Engineer: A lysine in one of the target's helices sits among a tyrosine, a tryptophan and a glutamate of the starting antibody Fv. The target is a MADF domain-containing protein from Arthropoda.

Target sequence: MEWSSEVIMEFLDLYEGEPVIWNQHHKDRNQVYDAWKRIQNKISIECSLKELKKKKENLMATYRKLAMKVKNSSRSGAGTCEVYKPEWFAYDKMASFLNTVYTPRETKTTEVMVISY

Starting design: VH: EVQLLESGGGLVQPGGSLRLSCAASGFIISYDYMSWVRQAPGKGLEWVSSIMAFGGKKYYADSVKGRFTISRDNSKNTLYLQMNSLRAEDTAVYYCAREGMGYSGGLLGMDVWGQGTTVTVSS VL: QAVLTQPASLSASPGASASLTCTLRSGISVGAFNIYWYQQKPGSPPQYLLRYKSDSNKQQGSGVPSRFSGSKDASANAGILLISGLQSEDEADYYCMIWHLLRWVFGGGTKLTVL

Folding the sequences together gives this model.
């Protein structure tokens, strides 16, 4: 049930290789399904397509939380050691190909201020 | 029909370089995963390298990582293996293979093989 | 330490069955993997026979006779290639293969002799 770090990194590598899932404004259900089947067939753990997609959602949620902390710790014009550096083993791998797709947006800053209020 | 034809093998000294080619016909090479597999004389099959569909990720056996580079030229429908820093243990017949059905979710493994090209690394 | 282990040789009589095993290393569960099988005759490239993941997830190679079939023995952590009704032309080397941790891995191969 619990995936080892090796299997998680394997999954992220396979997922990176299927940009139809994460990097396209494309709605072709057959291409997306085939991409998930390819991942399922190559991953070194027995799991269903539903489990793969659930694991992806969990990894993305963690990544988004950490990416937000990194962004919030970066001040305009700051280039100091004070920038938050995630300890999660998968962060750098996910950032390497998702940084252009999941960049936290400034419109969330307004919503955060309201919540904090 | 689907065919693969390797070329570029030959005799080379240790430390030398060769580039193998694999011309594909009957399918579009960028749609499938492609692999190189070698077989030393009298020995079993050893996977060397793979490249995934659509200019995708490249994978290498530990024994060749850093010395060999897999690539393809989609305009020539041709797979390549650049072999540098060759060693005697690289002596083998090198096969090009296709992992078919990359689109439809069919899982054929290496379903089409070329005839092989022989690489001999000898002083 | 090998990821896949196959016996070096196996003999069987014409008309009998041969059961070729492909054992995965401890710590790697056979249930997770598609097991691919290849036949190689002297002087020729390997030929794809079949893939087996489960009875509902398997695939016969094009033109491969139905007397070739795949299965798994979970208690032995092994993939199995069954060849029934052995014919003299089945004498060959047989390899199993899996994709494990971003690498294709072949077994060492089994030489099948049909006596």
């Amino acid at each position: 049930m619990e995936w080892s770090s090796e299997v998680i990194m394997e999954f992220l590598d396979l997922y990176e290789g299927e940009p139809v899932i994460w990097n396209q404004h494309h709605k072709d259900r057959n291409q997306v399904y085939d991409a998930w089947k390819r991942i399922q067939n190559k991953i070194s753990i027995e799991c269903s397509l539903k489990e793969l997609k659930k694991k992806k959602e969990n990894l993305m949620a963690t990544y988004r939380k950490l990416a937000m902390k990194v962004k919030n710790s970066s001040r305009s014009g700051a280039g100091t050691c004070e920038v938050y550096k995630p300890e999660w083993f998968a962060y750098d791998k996910m950032a390497s190909f998702l940084n252009t797709v999941y960049t936290p947006r400034e419109t969330k800053t307004t919503e955060v201020m309201v919540i904090s209020y | 029909e689907v065919q693969l034809l390797e070329s570029g093998g030959g005799l080379v000294q240790p430390g030398g370089s060769l580039r193998l080619s694999c011309a594909a016909s009957g399918f579009i090479i960028s749609y499938d995963y492609m692999s190189w597999v070698r077989q030393a004389p009298g020995k079993g099959l050893e996977w060397v390298s793979s490249i995934m569909a659509f200019g995708g990720k490249k994978y290498y056996a530990d024994s060749v990582k850093g010395r060999f580079t897999i690539s393809r030229d989609n305009s020539k429908n041709t797979l390549y293996l650049q072999m540098n820093s060759l060693r005697a243990e690289d002596t083998a017949v090198y096969y090009c293979a296709r992992e078919g059905m990359g689109y439809s979710g069919g899982l054929l493994g290496m379903d089409v093989w070329g005839q092989g090209t022989t690489v001999t690394v000898s002083s | 330490q090998a990821v896949l282990t196959q016996p070096a040789s196996l003999s069987a009589s014409p008309g009998a069955s041969a059961s070729l095993t492909c054992t995965l290393r401890s710590g790697i569960s056979v249930g997770a993997f598609n097991i691919y099988w290849y036949q190689q005759k002297p002087g020729s490239p390997p030929q794809y026979l079949l893939r087996y993941k489960s009875d509902s997830n398997k695939q016969q190679g094009s033109g491969v006779p139905s007397r070739f079939s795949g299965s798994k023995d979970a208690s032995a952590n092994a993939g199995i290639l069954l060849i029934s009704g052995l014919q003299s032309e089945d004498e060959a080397d047989y390899y199993c293969m899996i994709w494990h941790l971003l690498r294709w891995v072949f077994g060492g191969g089994t030489k099948l002799t049909v006596l």

How does the rest of the site look?

Analyst: That lysine is target K42, paired with heavy E99 and flanked by heavy Y33 and light W99. Heavy CDR2 meets the acidic target D13 and E16, while light CDR3 hydrogen-bonds through its backbone to target E10 and S44. Numbering is sequential along each chain. Every structure and binding outcome here is a computational prediction, not a measurement.

Engineer: Take heavy Y31H + light N34H, each in its chain's CDR1. The tyrosine has no consistent contact, and the asparagine hydrogen-bonds to the backbone of target N41. What happens?

Analyst: Predicted binding is improved, and this becomes the working design. Heavy H31 stays off the target, light H34 only grazes target N41, and light L101 gains contact with target E6. These contacts do not clearly explain the gain, and neither edit can be credited alone.

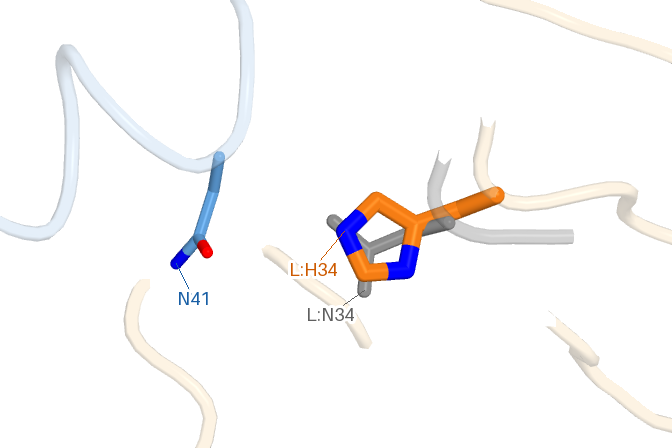
Light N34H beside target N41, with the old side chain gray, the new one orange and target residues blue. Only one of the repeated predictions is pictured each time, with dashes for its possible hydrogen bonds; the text goes by what most predictions agree on, which may be fewer bonds.

Engineer: What about heavy G55S+Y103W? G55, in CDR2, brushes target G17 and P19, while Y103, in CDR3, has no lasting contact.

Analyst: The pair is predicted to boost binding and joins the working design. Heavy S55 rests against target G17 and hydrogen-bonds to its backbone, while heavy W103 finds no steady partner. A small hydroxyl reaching an accessible backbone plausibly helps, though the tryptophan may contribute too.

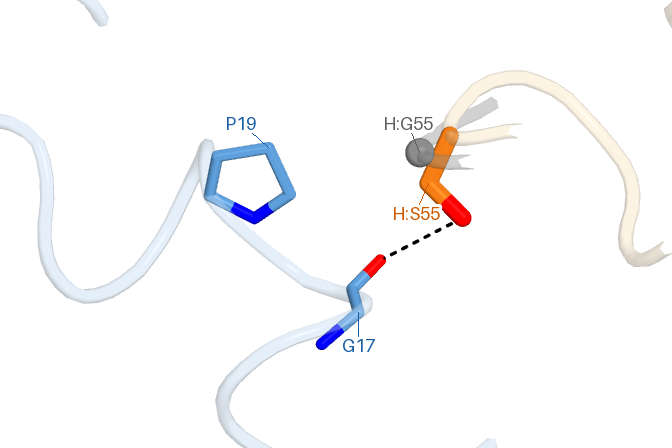
Heavy G55S with target G17 and P19.

Engineer: How does heavy Y33V+F54N fare? Y33, in CDR1, lies against target R38 and K42. F54, in CDR2, has no regular contact.

Analyst: This design is less likely to bind, by the model, so it is set aside. Heavy V33 loses both contacts. Heavy N54 hydrogen-bonds to target E18, but the bond from heavy S55 disappears. Valine is probably too short to replace a ring lying along those long basic side chains.

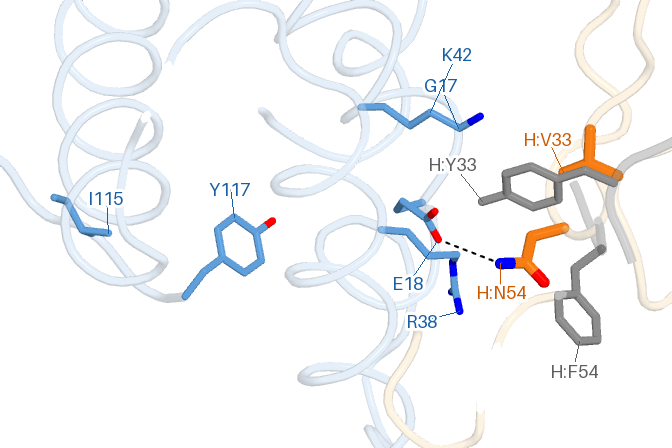
Heavy Y33V+F54N with target residues including G17, E18, R38 and K42.

Engineer: Consider heavy S104G + light L101F, both in CDR3 loops. The serine skims target D34, K37, R38 and N41. The leucine touches target E6 and E10, its backbone bonding to E10 and S44.

Analyst: Predicted binding is essentially unchanged, and the working design stays. Light F101 keeps those backbone bonds and adds packing against target V7 and S44, but light L102 loses its bond to target E10. Heavy G104 makes only glancing contacts. The gains and losses may cancel.

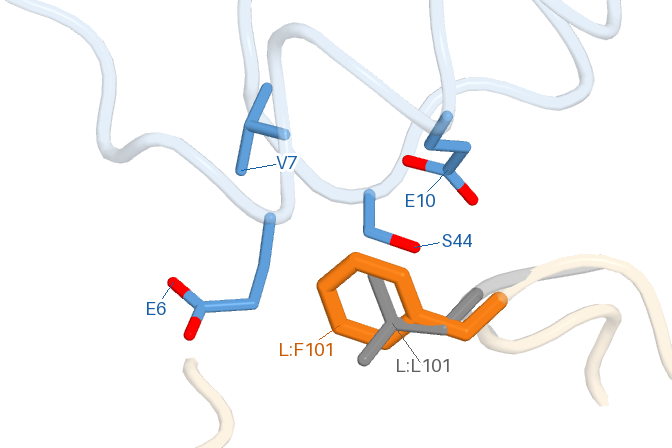
Light L101F with target E6, V7, E10 and S44.

Engineer: And heavy E99Y+G105I, in CDR3? E99 forms the salt bridge with target K42, and the backbone of heavy G105 hydrogen-bonds to target N41.

Analyst: Predicted binding is sharply reduced, so neither is kept. Heavy Y99 hardly reaches target K42, and heavy I105 trades the backbone bond for contact with target D34 and K37. Heavy CDR2 also loses contacts. Removing the lysine's charge partner is a likely cause, though the isoleucine may share the blame.

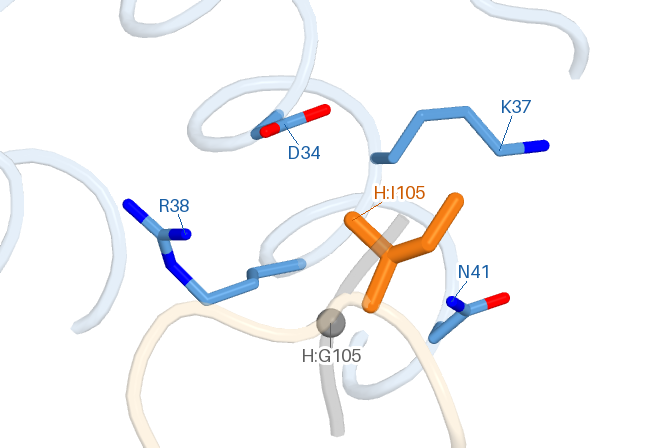
Heavy G105I with target D34, K37, R38 and N41.

Engineer: What of heavy S30G+G105E? S30, in CDR1, has no stable contact, and G105 has that backbone bond to target N41.

Analyst: By the model, it is about as likely to bind as the working design, which stands. Heavy G30 remains uninvolved, heavy E105 just brushes target R38 and N41, and heavy S55 loses its hydrogen bond. This suggests that neither bond is essential.

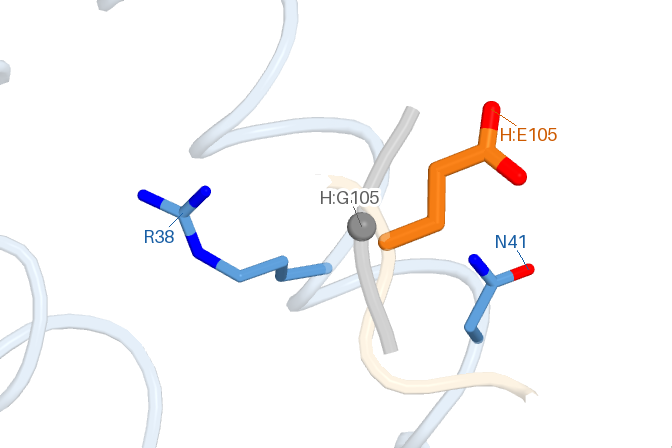
Heavy G105E with target R38 and N41.

Engineer: Next is heavy Y33W + light L101R. The tyrosine leans on target R38 and K42. The leucine contacts target E6 and E10, with backbone bonds to E10 and S44.

Analyst: These edits are predicted to diminish binding greatly and are dropped. The antibody shifts, heavy W33 meets target L14 and K42, and light R101 has no steady contact, even through its backbone. Heavy K57 also loses its salt bridge to target E16. Nearby glutamates apparently do not guarantee arginine a partner, although the larger ring could also drive the shift.

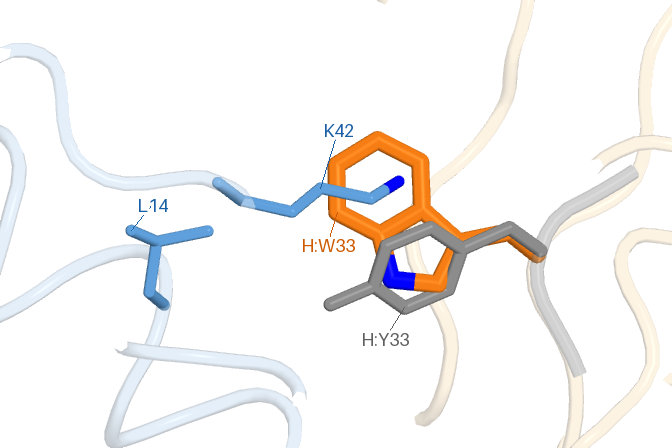
Heavy Y33W with target L14 and K42, the old binder overlaid on the new pose.

Engineer: What does heavy K57A+M101R do? K57, in CDR2, forms salt bridges with target D13 and E16, touches G17 and sits near the like-charged K93. Heavy M101, in CDR3, grazes target R38.

Analyst: The design is far less likely to bind, by the model, and is not carried forward. Heavy A57 loses hold of the target. Heavy R101 pairs with target E18 but lies against the positive R38. Lost salt bridges and new repulsion could both contribute.

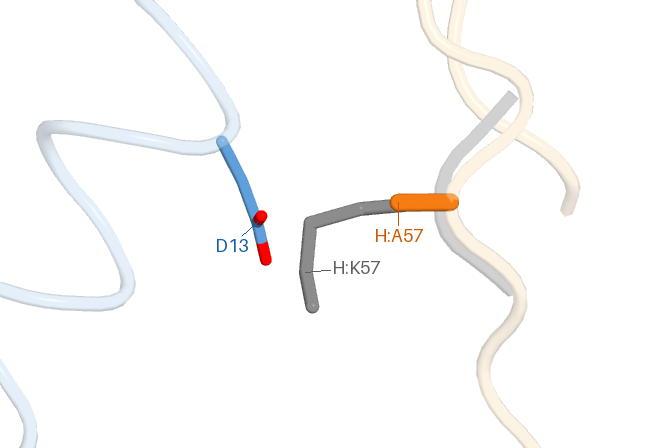
Heavy K57A with target D13, the old binder overlaid on the new pose.

Engineer: How about heavy S55N + light A32H? The serine bonds to the backbone of target G17, and the alanine, in CDR1, sits against target I45 and E46.

Analyst: Predicted binding is reduced, leaving the working design as it is. Both new residues keep the old contacts. Light K53 gains a salt bridge to target E46, while light H34 loses contact with target N41. The contacts offer no clear explanation.

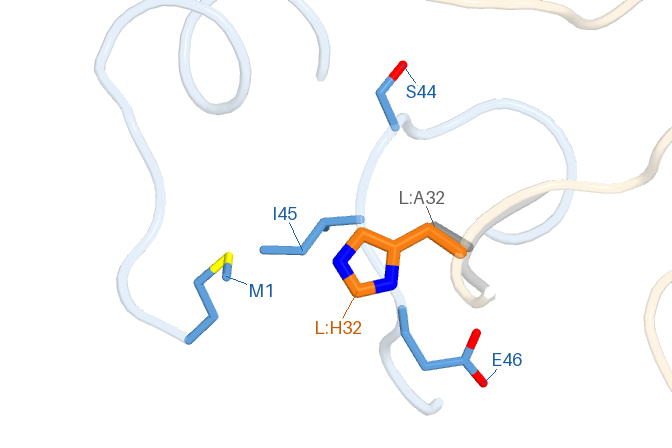
Light A32H with target M1, S44, I45 and E46.

Engineer: Take heavy L107E + light H100L, in the CDR3 loops. The leucine rests on target N41, and the histidine lightly touches target E10 and S44.

Analyst: This design is more likely to bind, by the model, and becomes the working design. Heavy E107 has no steady contact, and light L100 remains peripheral. The pose shifts, however, bringing heavy M101 onto target K42, heavy W103 onto target R38 and heavy L108 onto target N41. Heavy S55 leaves target G17, and heavy K57 loses its bridge to target D13. The benefit may be indirect, through a better-seated heavy CDR3.

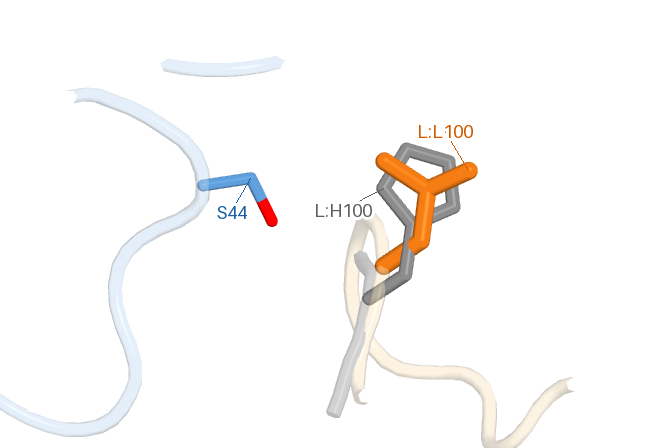
Light H100L with target S44.

Engineer: Then what of heavy M101D+L108R? M101 now lies against target R38 and K42, and heavy L108 against target N41.

Analyst: The pair is predicted to diminish binding and is left out. Neither new residue holds a contact, and light W99 loses a hydrogen bond to target E10. Despite its complementary charge, aspartate may be too short to reach where methionine does, but the loss of leucine could matter as well.

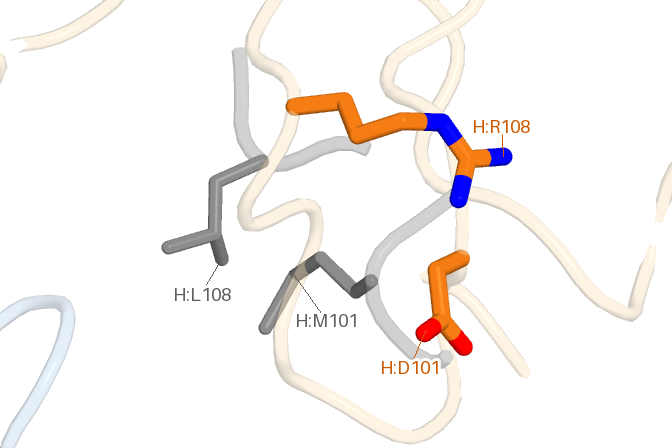
Heavy M101D+L108R, the old binder overlaid on the new pose, with no target residue close enough to draw.

Engineer: And heavy Y59K+M101S? Y59, in CDR2, hydrogen-bonds to target D13, while the methionine spans target R38 and K42.

Analyst: Predicted binding is greatly reduced, so both are discarded. Heavy K59 forms a salt bridge with target D13, but heavy S101 merely skims target R38. The new charge pair seemingly cannot make up for removing the ring and the methionine's packing.

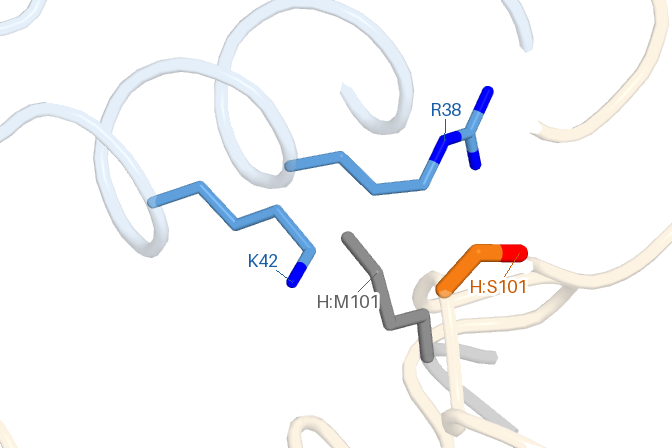
Heavy M101S with target R38 and K42.

Engineer: What comes of heavy L108T + light G31Y? The leucine contacts target N41, and the glycine, in CDR1, is just within reach of target E46.

Analyst: The model makes this design less likely to bind, and the working design holds. Heavy T108 loses target N41, light Y31 still only brushes target E46, and light W99 loses its bond to target E10. The shorter threonine probably gives up packing that the added ring does not replace.

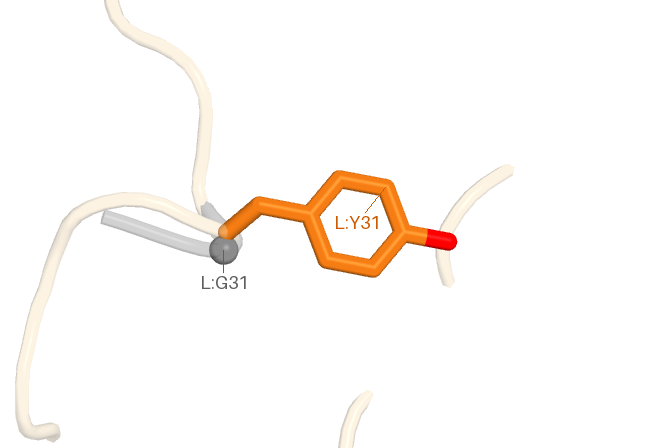
Light G31Y, with no target residue near enough to draw.

Engineer: Consider heavy M101Y + light N57S. The methionine lies on target R38 and K42, and the asparagine, in CDR2, grazes target N41.

Analyst: Together they are predicted to diminish binding, and neither is adopted. Heavy Y101 keeps both contacts and adds packing and a hydrogen bond with target E18, while light S57 loses its faint contact. The contacts do not account for this result.

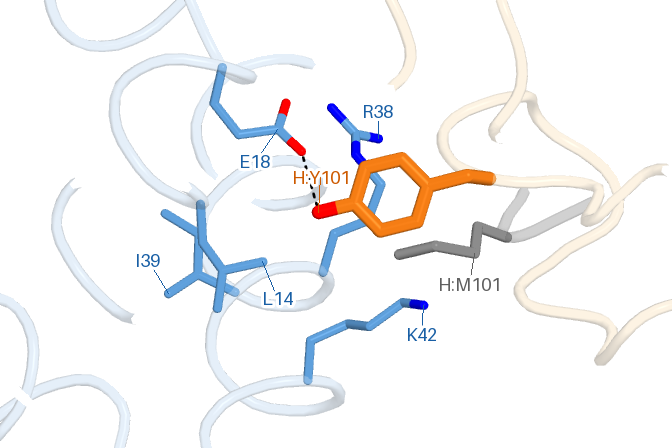
Heavy M101Y with target L14, E18, R38, I39 and K42.

Engineer: How does heavy K57R+W103H fare? K57 now merely sits near target K93, while heavy W103 rests on target E18 and R38.

Analyst: Predicted binding is reduced, so the edits are not kept. Heavy R57 forms salt bridges with target D13 and E16, still near K93. Heavy H103 only skims target D34, heavy M101 loses target K42, and heavy L108 loses target N41. Loosened CDR3 packing may outweigh the new bridges.

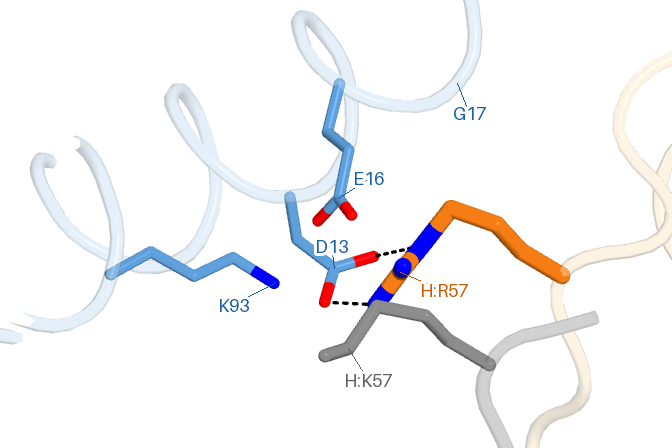
Heavy K57R with target D13, E16, G17 and K93.

Engineer: Which design is best overall?

Analyst: The one carrying heavy Y31H+G55S+Y103W+L107E and light N34H+H100L. Its predicted binding is greatly improved over the start, and its interface is modelled with confidence.

Final design: VH: EVQLLESGGGLVQPGGSLRLSCAASGFIISHDYMSWVRQAPGKGLEWVSSIMAFSGKKYYADSVKGRFTISRDNSKNTLYLQMNSLRAEDTAVYYCAREGMGWSGGELGMDVWGQGTTVTVSS VL: QAVLTQPASLSASPGASASLTCTLRSGISVGAFHIYWYQQKPGSPPQYLLRYKSDSNKQQGSGVPSRFSGSKDASANAGILLISGLQSEDEADYYCMIWLLLRWVFGGGTKLTVL

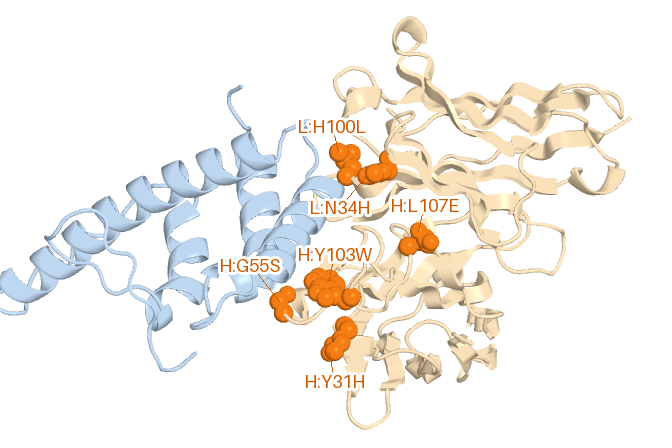
The whole final complex, with the target pale blue, the binder pale orange and side chains that differ from the start as orange spheres.

Engineer: So what does this target want from a binder?

Analyst: The predictions favor surrounding target K42 with an acid at heavy 99 and packing from heavy Y33, heavy M101 and light W99. Alongside, they favor a large aromatic at heavy 103 against target E18 and R38, and leucine at heavy 108 against target N41, which also hydrogen-bonds to light H34.

Light L101 and L102 supply nonpolar packing and backbone bonds around target E10 and S44. Heavy Y59 offers target D13 a hydrogen bond, heavy M52 covers target D13 and L14, and the small light A32 and positive light K53 meet target E46.

Because the edits come in pairs, single-position preferences remain inferences. Still, the predictions argue against removing the acid at heavy 99, shrinking heavy 33, 101, 103 or 108, or assuming that a bigger ring helps at heavy 33 or 101. They also disfavor trading packing around target R38, N41 and K42 for extra salt bridges.